# Substitutions in a nanobody against RsfS

The target was the bacterial ribosomal silencing factor RsfS: MSSIAGAEPARPRRTVPATTDTHATALAAAREALKKKAADVVVLDLRALTGVCDYFIIATGRTDTQVRAIADQVEEGMKEQGQRVWHVEGHRSGRWVLLDFVDIVVHVFDPDARDLYQLEKLWRDAGREEIADD

The starting nanobody, numbered sequentially along its chain, was: EVQLQASGGGLVRPGGSLRLSCAASGFTSFQDIMMWVRQAPGKGLEWVSAILVGFPLTSYADSVKGRFTISRDNAKNTLYLQMNSLKPEDTAVYYCAKNPPDDDDPERLYWGQGTQVTVSS

Folding the sequences together gives this model.
């Protein structure tokens, strides 16, 4: 017998550290975004600030179509590496797509949305790593 | 809708505490950001604290870090700002705010009336 809890599912809790190297997972997600030519890819290290997740990965696509393509590539590429996304939000609009892998969270913005929400400024105390592609 | 109303202000001595409240329903998205901002007499707006609601994930201005705590009660849909170790420099009107809608001016925050906090001997 199963029961259905409320209208919104609870985010999985993190009660013990994962056995996976979550920085390596964050870098893998950043590389997947770069496969679709994401710009200004950064990794924010949140481990000293919160226990809710370890890293944010923030990337930019120039158009709603590219934002969706970057998000799709991240989701599929991470799945091929055994990392299943828990929650996806904002995909239809292509302005801010959020991919929550629990230990890491990927944010793909168009340029105007990235400037509007300024997640990097809100968590400027996080360690910051810019990820370049060649 | 712009109906974010801050309450709970008052007059308090230095070193005292206050808890501000802001009723704010309908925030169930992991993309919802709520904020506290303040305006001291004769000064511009100063960002105080933010919460990315769904996680939640919190952030603080350096001037309040360690003294103020932002939180949200999911059951009551209420945003709080617990202010401890208050200083005269914290005297301001405090507002709760939400990230602007997609189609509005990105430099504008939407908030209702604020609540006056006065820290004085």
């Amino acid at each position: 017998m199963s029961s259905i809890a409320g209208a919104e599912p609870a985010r999985p809790r993190r009660t013990v550290p994962a056995t996976t190297d979550t920085h390596a997972t964050a870098l893998a997600a950043a590389r997947e975004a770069l496969k679709k030519k994401a710009a200004d890819v950064v990794v924010l290290d949140l481990r000293a600030l919160t226990g809710v997740c370890d890293y944010f990965i923030i990337a930019t696509g120039r158009t709603d179509t590219q934002v969706r393509a970057i998000a799709d590539q991240v989701e599929e590429g991470m799945k091929e590496q055994g990392q299943r996304v828990w929650h996806v939000e904002g995909h239809r609009s292509g302005r801010w797509v959020l991919l929550d892998f629990v230990d890491i969270v990927v944010h793909v913005f168009d340029p105007d949305a990235r400037d509007l929400y300024q997640l990097e400024k809100l968590w400027r105390d996080a360690g910051r790593e810019e990820i370049a592609d060649d | 809708e712009v109906q974010l109303q801050a309450s709970g202000g008052g007059l308090v001595r230095p070193g005292g505490s206050l808890r501000l409240s802001c009723a704010a329903s309908g925030f169930t998205s992991f993309q919802d950001i709520m904020m506290w901002v303040r305006q001291a007499p004769g000064k511009g707006l100063e960002w105080v604290s933010a919460i990315l609601v769904g996680f939640p994930l919190t952030s603080y201005a350096d001037s309040v870090k360690g003294r103020f705590t932002i939180s949200r009660d999911n059951a009551k849909n209420t945003l709080y700002l617990q202010m401890n170790s208050l200083k005269p420099e914290d005297t301001a009107v405090y507002y709760c705010a939400k990230n602007p809608p997609d189609d509005d001016d990105p430099e504008r925050l939407y908030w209702g009336q604020g609540t006056q906090v006065t820290v004085s001997s």

All structures and binding effects here were computed rather than measured, and should be read as predictions.

## Trial 1: Leu52→Ile

The binder's Leu52, in CDR2, rested against target Phe56 and Trp123. The isoleucine variant was predicted to bind far worse than the parent sequence, the best design up to that point. No reliable binding mode emerged, perhaps because this aromatic site required leucine's particular shape.

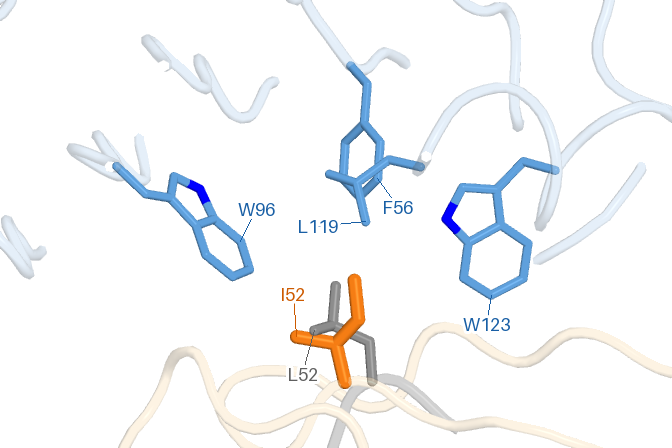
Leu52→Ile is shown with the old side chain gray, the new one orange, and target Phe56, Trp96, Leu119 and Trp123 blue. These views use one predicted model apiece and draw its polar contacts as dashes; the text follows the consensus of the predictions, so the two can differ.

## Trial 2: Phe30→Leu and Glu107→Pro

In CDR1, Phe30 touched target Trp86 and His87 and made a backbone hydrogen bond to Glu89; Glu107, in CDR3, had no lasting partner. Predicted binding after both substitutions was better, and this variant became the parent sequence.

Leu30 kept those contacts and added packing against target Pro9, Glu89, Leu98 and Asp100, while Pro107 met target Leu116. Binder Asp62 gained a salt bridge to target Arg124, and binder Asp102 a hydrogen bond to target Ser93. Closer packing may have helped, but neither substitution could be credited alone.

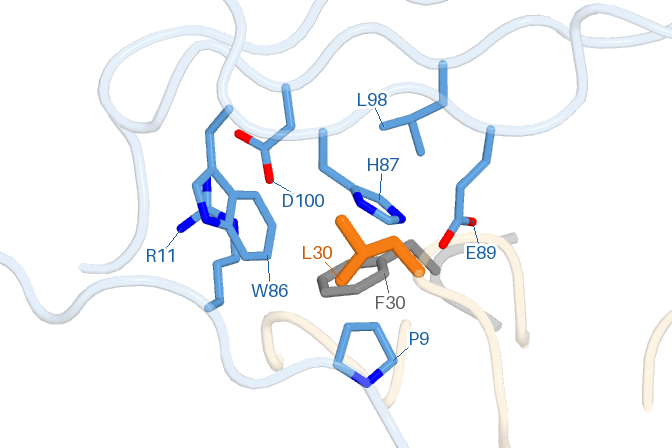
Phe30→Leu is shown among target Pro9, Trp86, His87, Glu89, Leu98 and Asp100.

## Trial 3: Thr28→Ser and Thr58→Pro

Thr28 in CDR1 touched target Gly6, and Thr58 in CDR2 made a backbone hydrogen bond to target Trp123. In complex with the target, the double variant was predicted to bind less favorably than the parent sequence. Pro58 kept the bond, but Ser28 had no persistent contact, and binder Arg72 lost its salt bridge to target Glu8. These losses may have mattered, though either substitution could have been responsible.

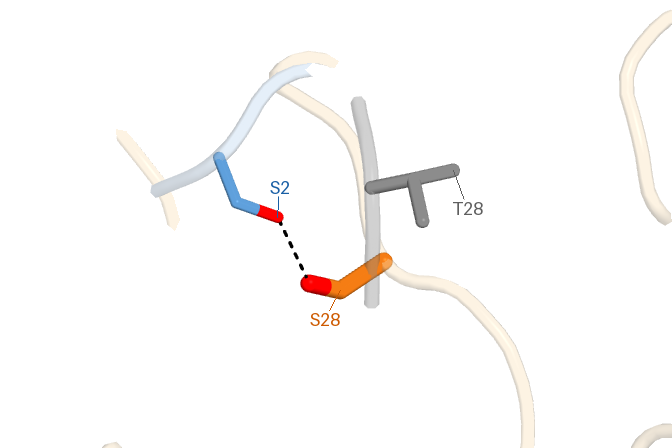
Thr28→Ser is shown near target Ser2, with the old binder laid onto the new pose.

## Trial 4: Asn99→Asp

Asn99, in CDR3, lay against target Tyr117. With aspartate there, predicted affinity slipped. The tyrosine contact survived, but binder Arg72 and Asp102 lost their links to target Glu8 and Ser93. Another negative charge may have unsettled an already acidic loop.

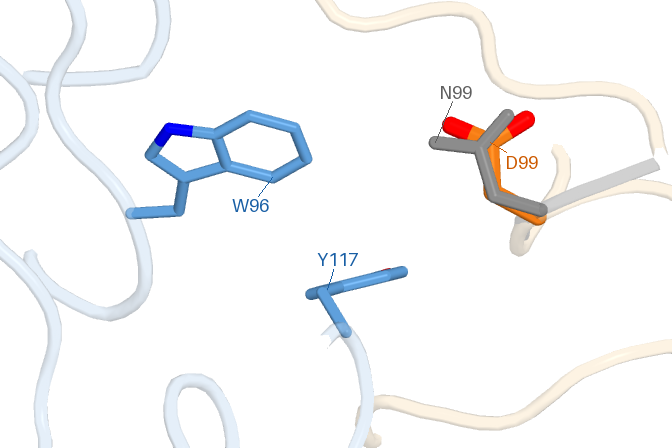
Asn99→Asp is shown beside target Trp96 and Tyr117.

## Trial 5: Pro107→Val

The binder's Pro107 contacted target Leu116. With valine, computed binding stayed about level, and proline was retained. Val107 reached target Arg95, Ala113 and Tyr117 as well as Leu116, but binder Pro100 left Tyr117, and the links to target Glu8 and Ser93 disappeared. Gains and losses plausibly cancelled.

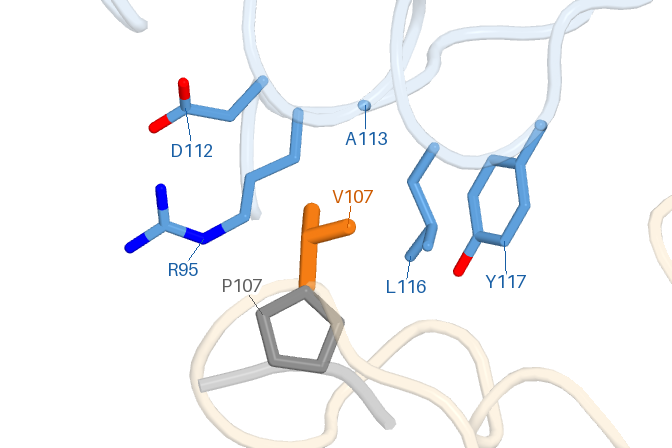
Pro107→Val is shown with target Arg95, Ala113, Leu116 and Tyr117.

## Trial 6: Leu30→Tyr and Pro107→Glu

The binder's Leu30 occupied the patch around target His87, Glu89 and Leu98, while Pro107 touched target Leu116. According to the prediction, the double variant bound worse than the parent sequence. Tyr30 hydrogen-bonded to target Asp100, but binder residues 30 and 31 lost their backbone bonds to Glu89, and the restored Glu107 only grazed Leu116. The bulky ring, the charge beside a hydrophobic residue, or both may have been unfavorable.

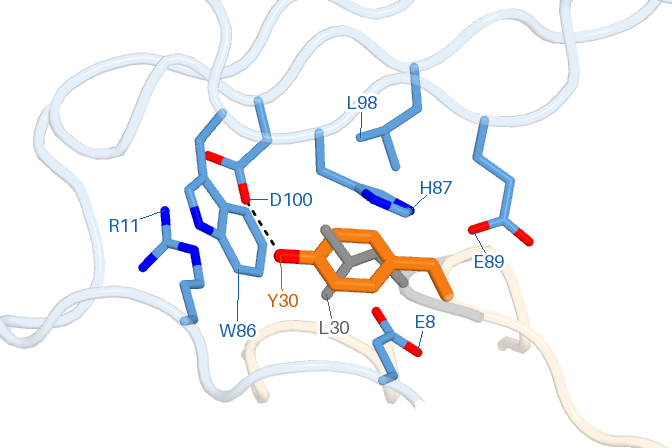
Leu30→Tyr is shown among target Trp86, His87, Glu89, Leu98 and Asp100.

## Trial 7: Ile33→Leu and Leu52→Thr

Ile33, in CDR1, lay against target Trp96 and Tyr117, and binder Leu52 against target Phe56 and Trp123. Predicted binding after these substitutions was far worse than that of the parent sequence. The binder could not be placed with confidence. Threonine, branched near the backbone like isoleucine and also more polar, may have fitted position 52 poorly, although Leu33 could have contributed.

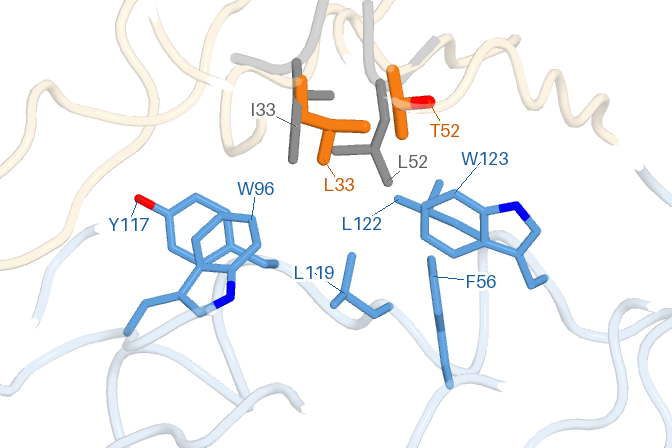
Ile33→Leu and Leu52→Thr are shown with target Phe56, Trp96, Tyr117 and Trp123.

## Trial 8: Gly54→Trp and Phe55→Ser

In CDR2, Gly54 brushed target Glu8 and Arg11, while Phe55 nestled among target Arg11, Val52, Leu98 and Val105. The variant was predicted to bind less favorably than the parent sequence.

Trp54 scarcely reached target Val52, and Ser55 offered only a backbone hydrogen bond to target Thr50. The binder shifted, and its Ser29 and Leu30 lost hydrogen bonds to target Glu89. The new ring apparently failed to replace the one removed next door.

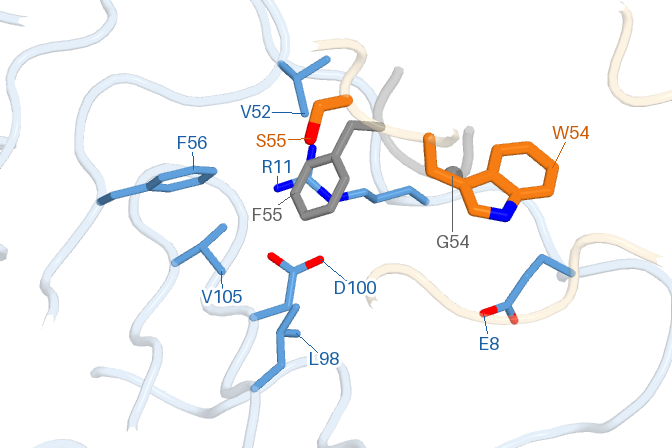
Gly54→Trp and Phe55→Ser are shown with target Glu8, Arg11, Val52, Leu98 and Val105.

## Trial 9: Leu30→Met

The binder's Leu30 contacted target Pro9, Trp86, His87, Glu89, Leu98 and Asp100. With methionine, predicted affinity was essentially preserved, and leucine stayed. Met30 touched less of the target but kept His87, Glu89, Leu98 and the backbone bond, suggesting that a flexible hydrophobic chain covering this core sufficed.

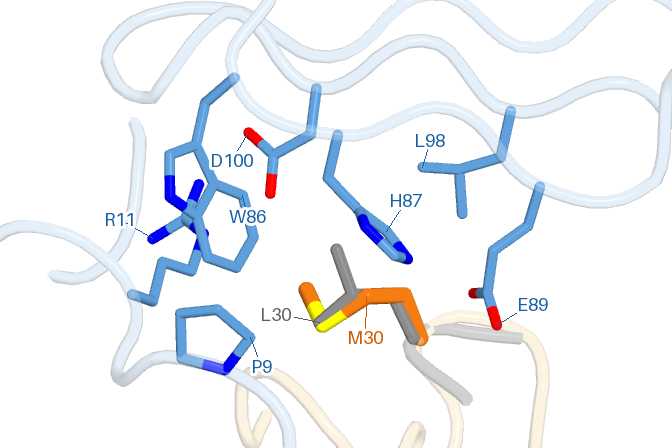
Leu30→Met is shown among target Trp86, His87, Glu89 and Leu98.

## Trial 10: Ile33→Val

The binder's Ile33 touched target Trp96 and Tyr117. Computed binding hardly moved with valine, which was not carried forward. Val33 kept Trp96 and exchanged Tyr117 for target Leu122, amid gains and losses elsewhere. The site seemed to tolerate a slightly smaller hydrophobic residue.

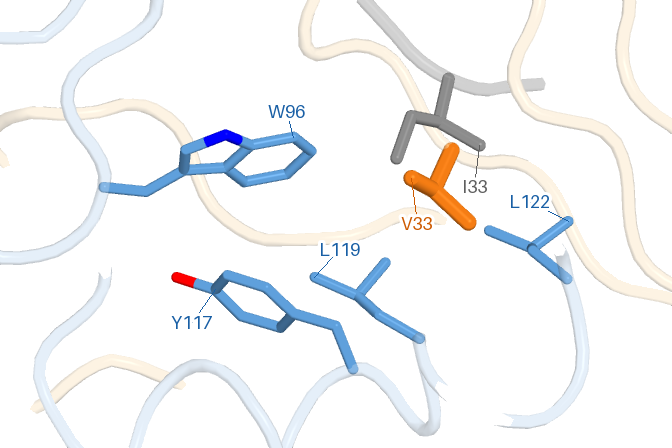
Ile33→Val is shown with target Trp96, Tyr117, Leu119 and Leu122.

## Trial 11: Gln31→Ile

Gln31, in CDR1, lay against target Glu89, Trp96 and Leu98, hydrogen-bonding to the Trp96 backbone and, through its own backbone, to Glu89. The isoleucine variant was predicted to bind far worse than the parent sequence. Ile31 retained only Leu98, and neighboring Leu30 lost its hold on Glu89 and Leu98. Removing the amide probably cost the loop an anchor.

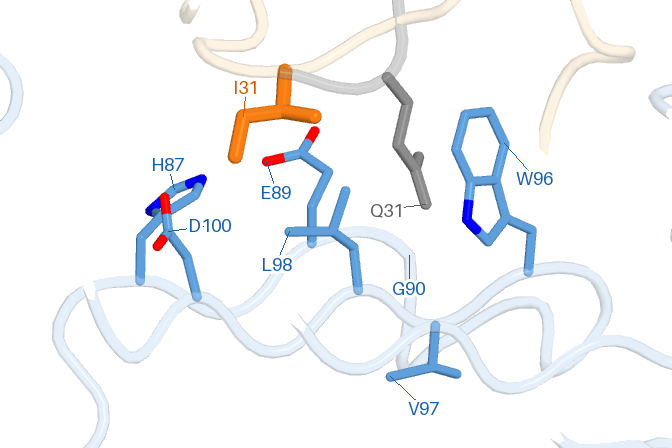
Gln31→Ile is shown among target Glu89, Trp96 and Leu98.

## Trial 12: Gln31→Val

Valine next replaced the same glutamine, which bridged target Glu89 and Trp96. Modelled binding was far worse than that of the parent sequence. The binder shifted, Val31 touched only target Leu98, and binder Leu30 suffered the same losses. A short nonpolar side chain presumably could replace neither glutamine's reach nor its hydrogen bonding.

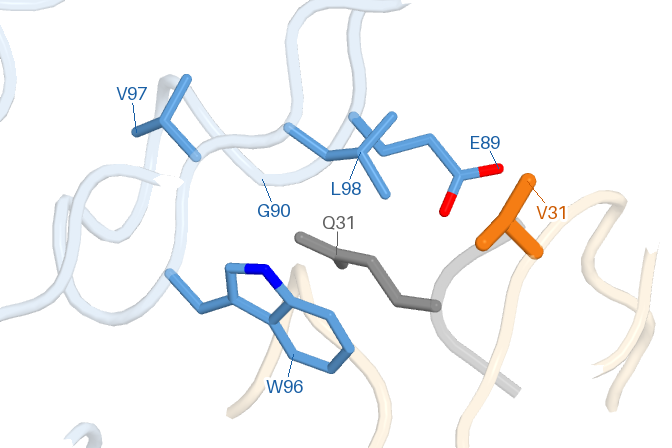
Gln31→Val is shown with target Glu89, Gly90, Trp96, Val97 and Leu98.

## Trial 13: Leu52→Trp

Tryptophan replaced the binder's Leu52 beside target Phe56 and Trp123. This variant was predicted to bind far less favorably than the parent sequence. No dependable arrangement of the complex was found, so contacts offered no explanation. The large ring may have overfilled a site suited to leucine.

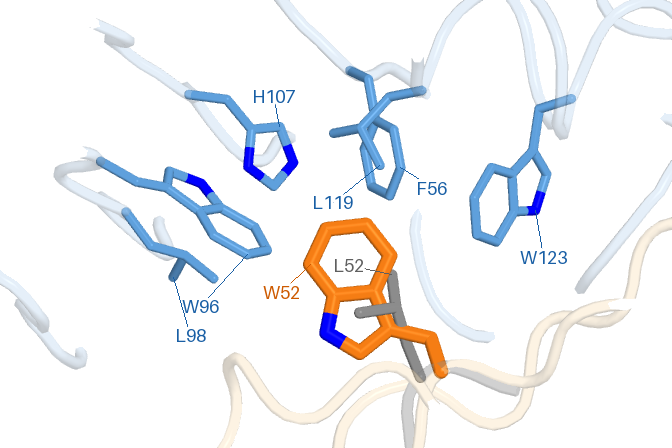
Leu52→Trp is shown among target Phe56, Trp96, Leu119 and Trp123.

## Trial 14: Leu109→Tyr

Leu109, in CDR3, made no sustained contact with the target. With tyrosine, predicted affinity climbed, and the variant became the parent sequence. Tyr109 reached target Leu116 and Tyr117, probably extending the hydrophobic contact made by binder Pro100 and Pro107.

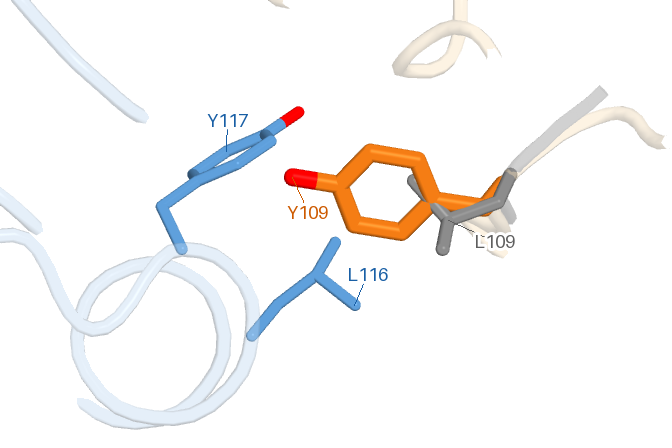
Leu109→Tyr is shown beside target Leu116 and Tyr117.

## Trial 15: Gln31→Val

In the new parent sequence, Gln31 still touched target Glu89, Trp96 and Leu98 and bonded to the Trp96 backbone. Computed binding went down with valine, though less steeply than in trial 12, and glutamine was kept. Val31 contacted Glu89 and Leu98 but lost Trp96, again pointing to the amide's importance.

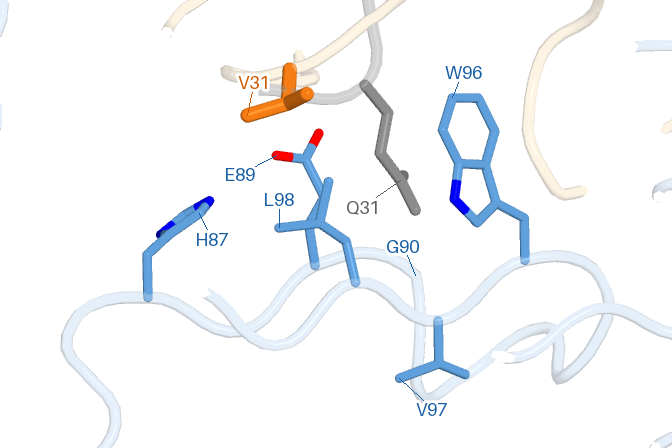
Gln31→Val is shown among target His87, Glu89, Trp96 and Leu98.

## The resulting design

The best design combined Phe30→Leu, Glu107→Pro and Leu109→Tyr. It had a confidently modelled interface and was predicted to bind far better than the starting nanobody.

Its sequence was: EVQLQASGGGLVRPGGSLRLSCAASGFTSLQDIMMWVRQAPGKGLEWVSAILVGFPLTSYADSVKGRFTISRDNAKNTLYLQMNSLKPEDTAVYYCAKNPPDDDDPPRYYWGQGTQVTVSS

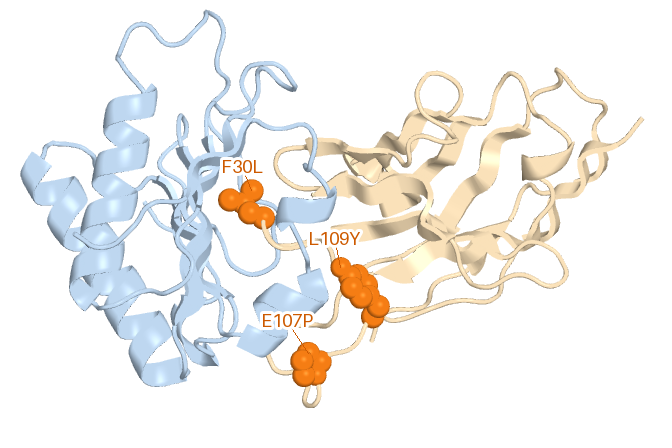
The whole complex is shown with the target pale blue, the binder pale orange and the changed side chains as orange spheres.

## What RsfS wants from a binder

In CDR1, the predictions favored leucine or methionine at 30, glutamine at 31 to bond with the target's Trp96 backbone, and isoleucine or valine at 33. In CDR2, they favored keeping Leu52 against target Phe56 and Trp123, along with the binder's Gly54–Phe55 pair. In CDR3, they favored proline or valine at 107 and tyrosine at 109, covering target Leu116 and Tyr117.

They disfavored reshaping binder residue 52, placing branched nonpolar residues at 31, and adding negative charge at 99. Overall, they favored preserving the CDR1 and CDR2 anchors while extending CDR3 over nearby hydrophobic surface.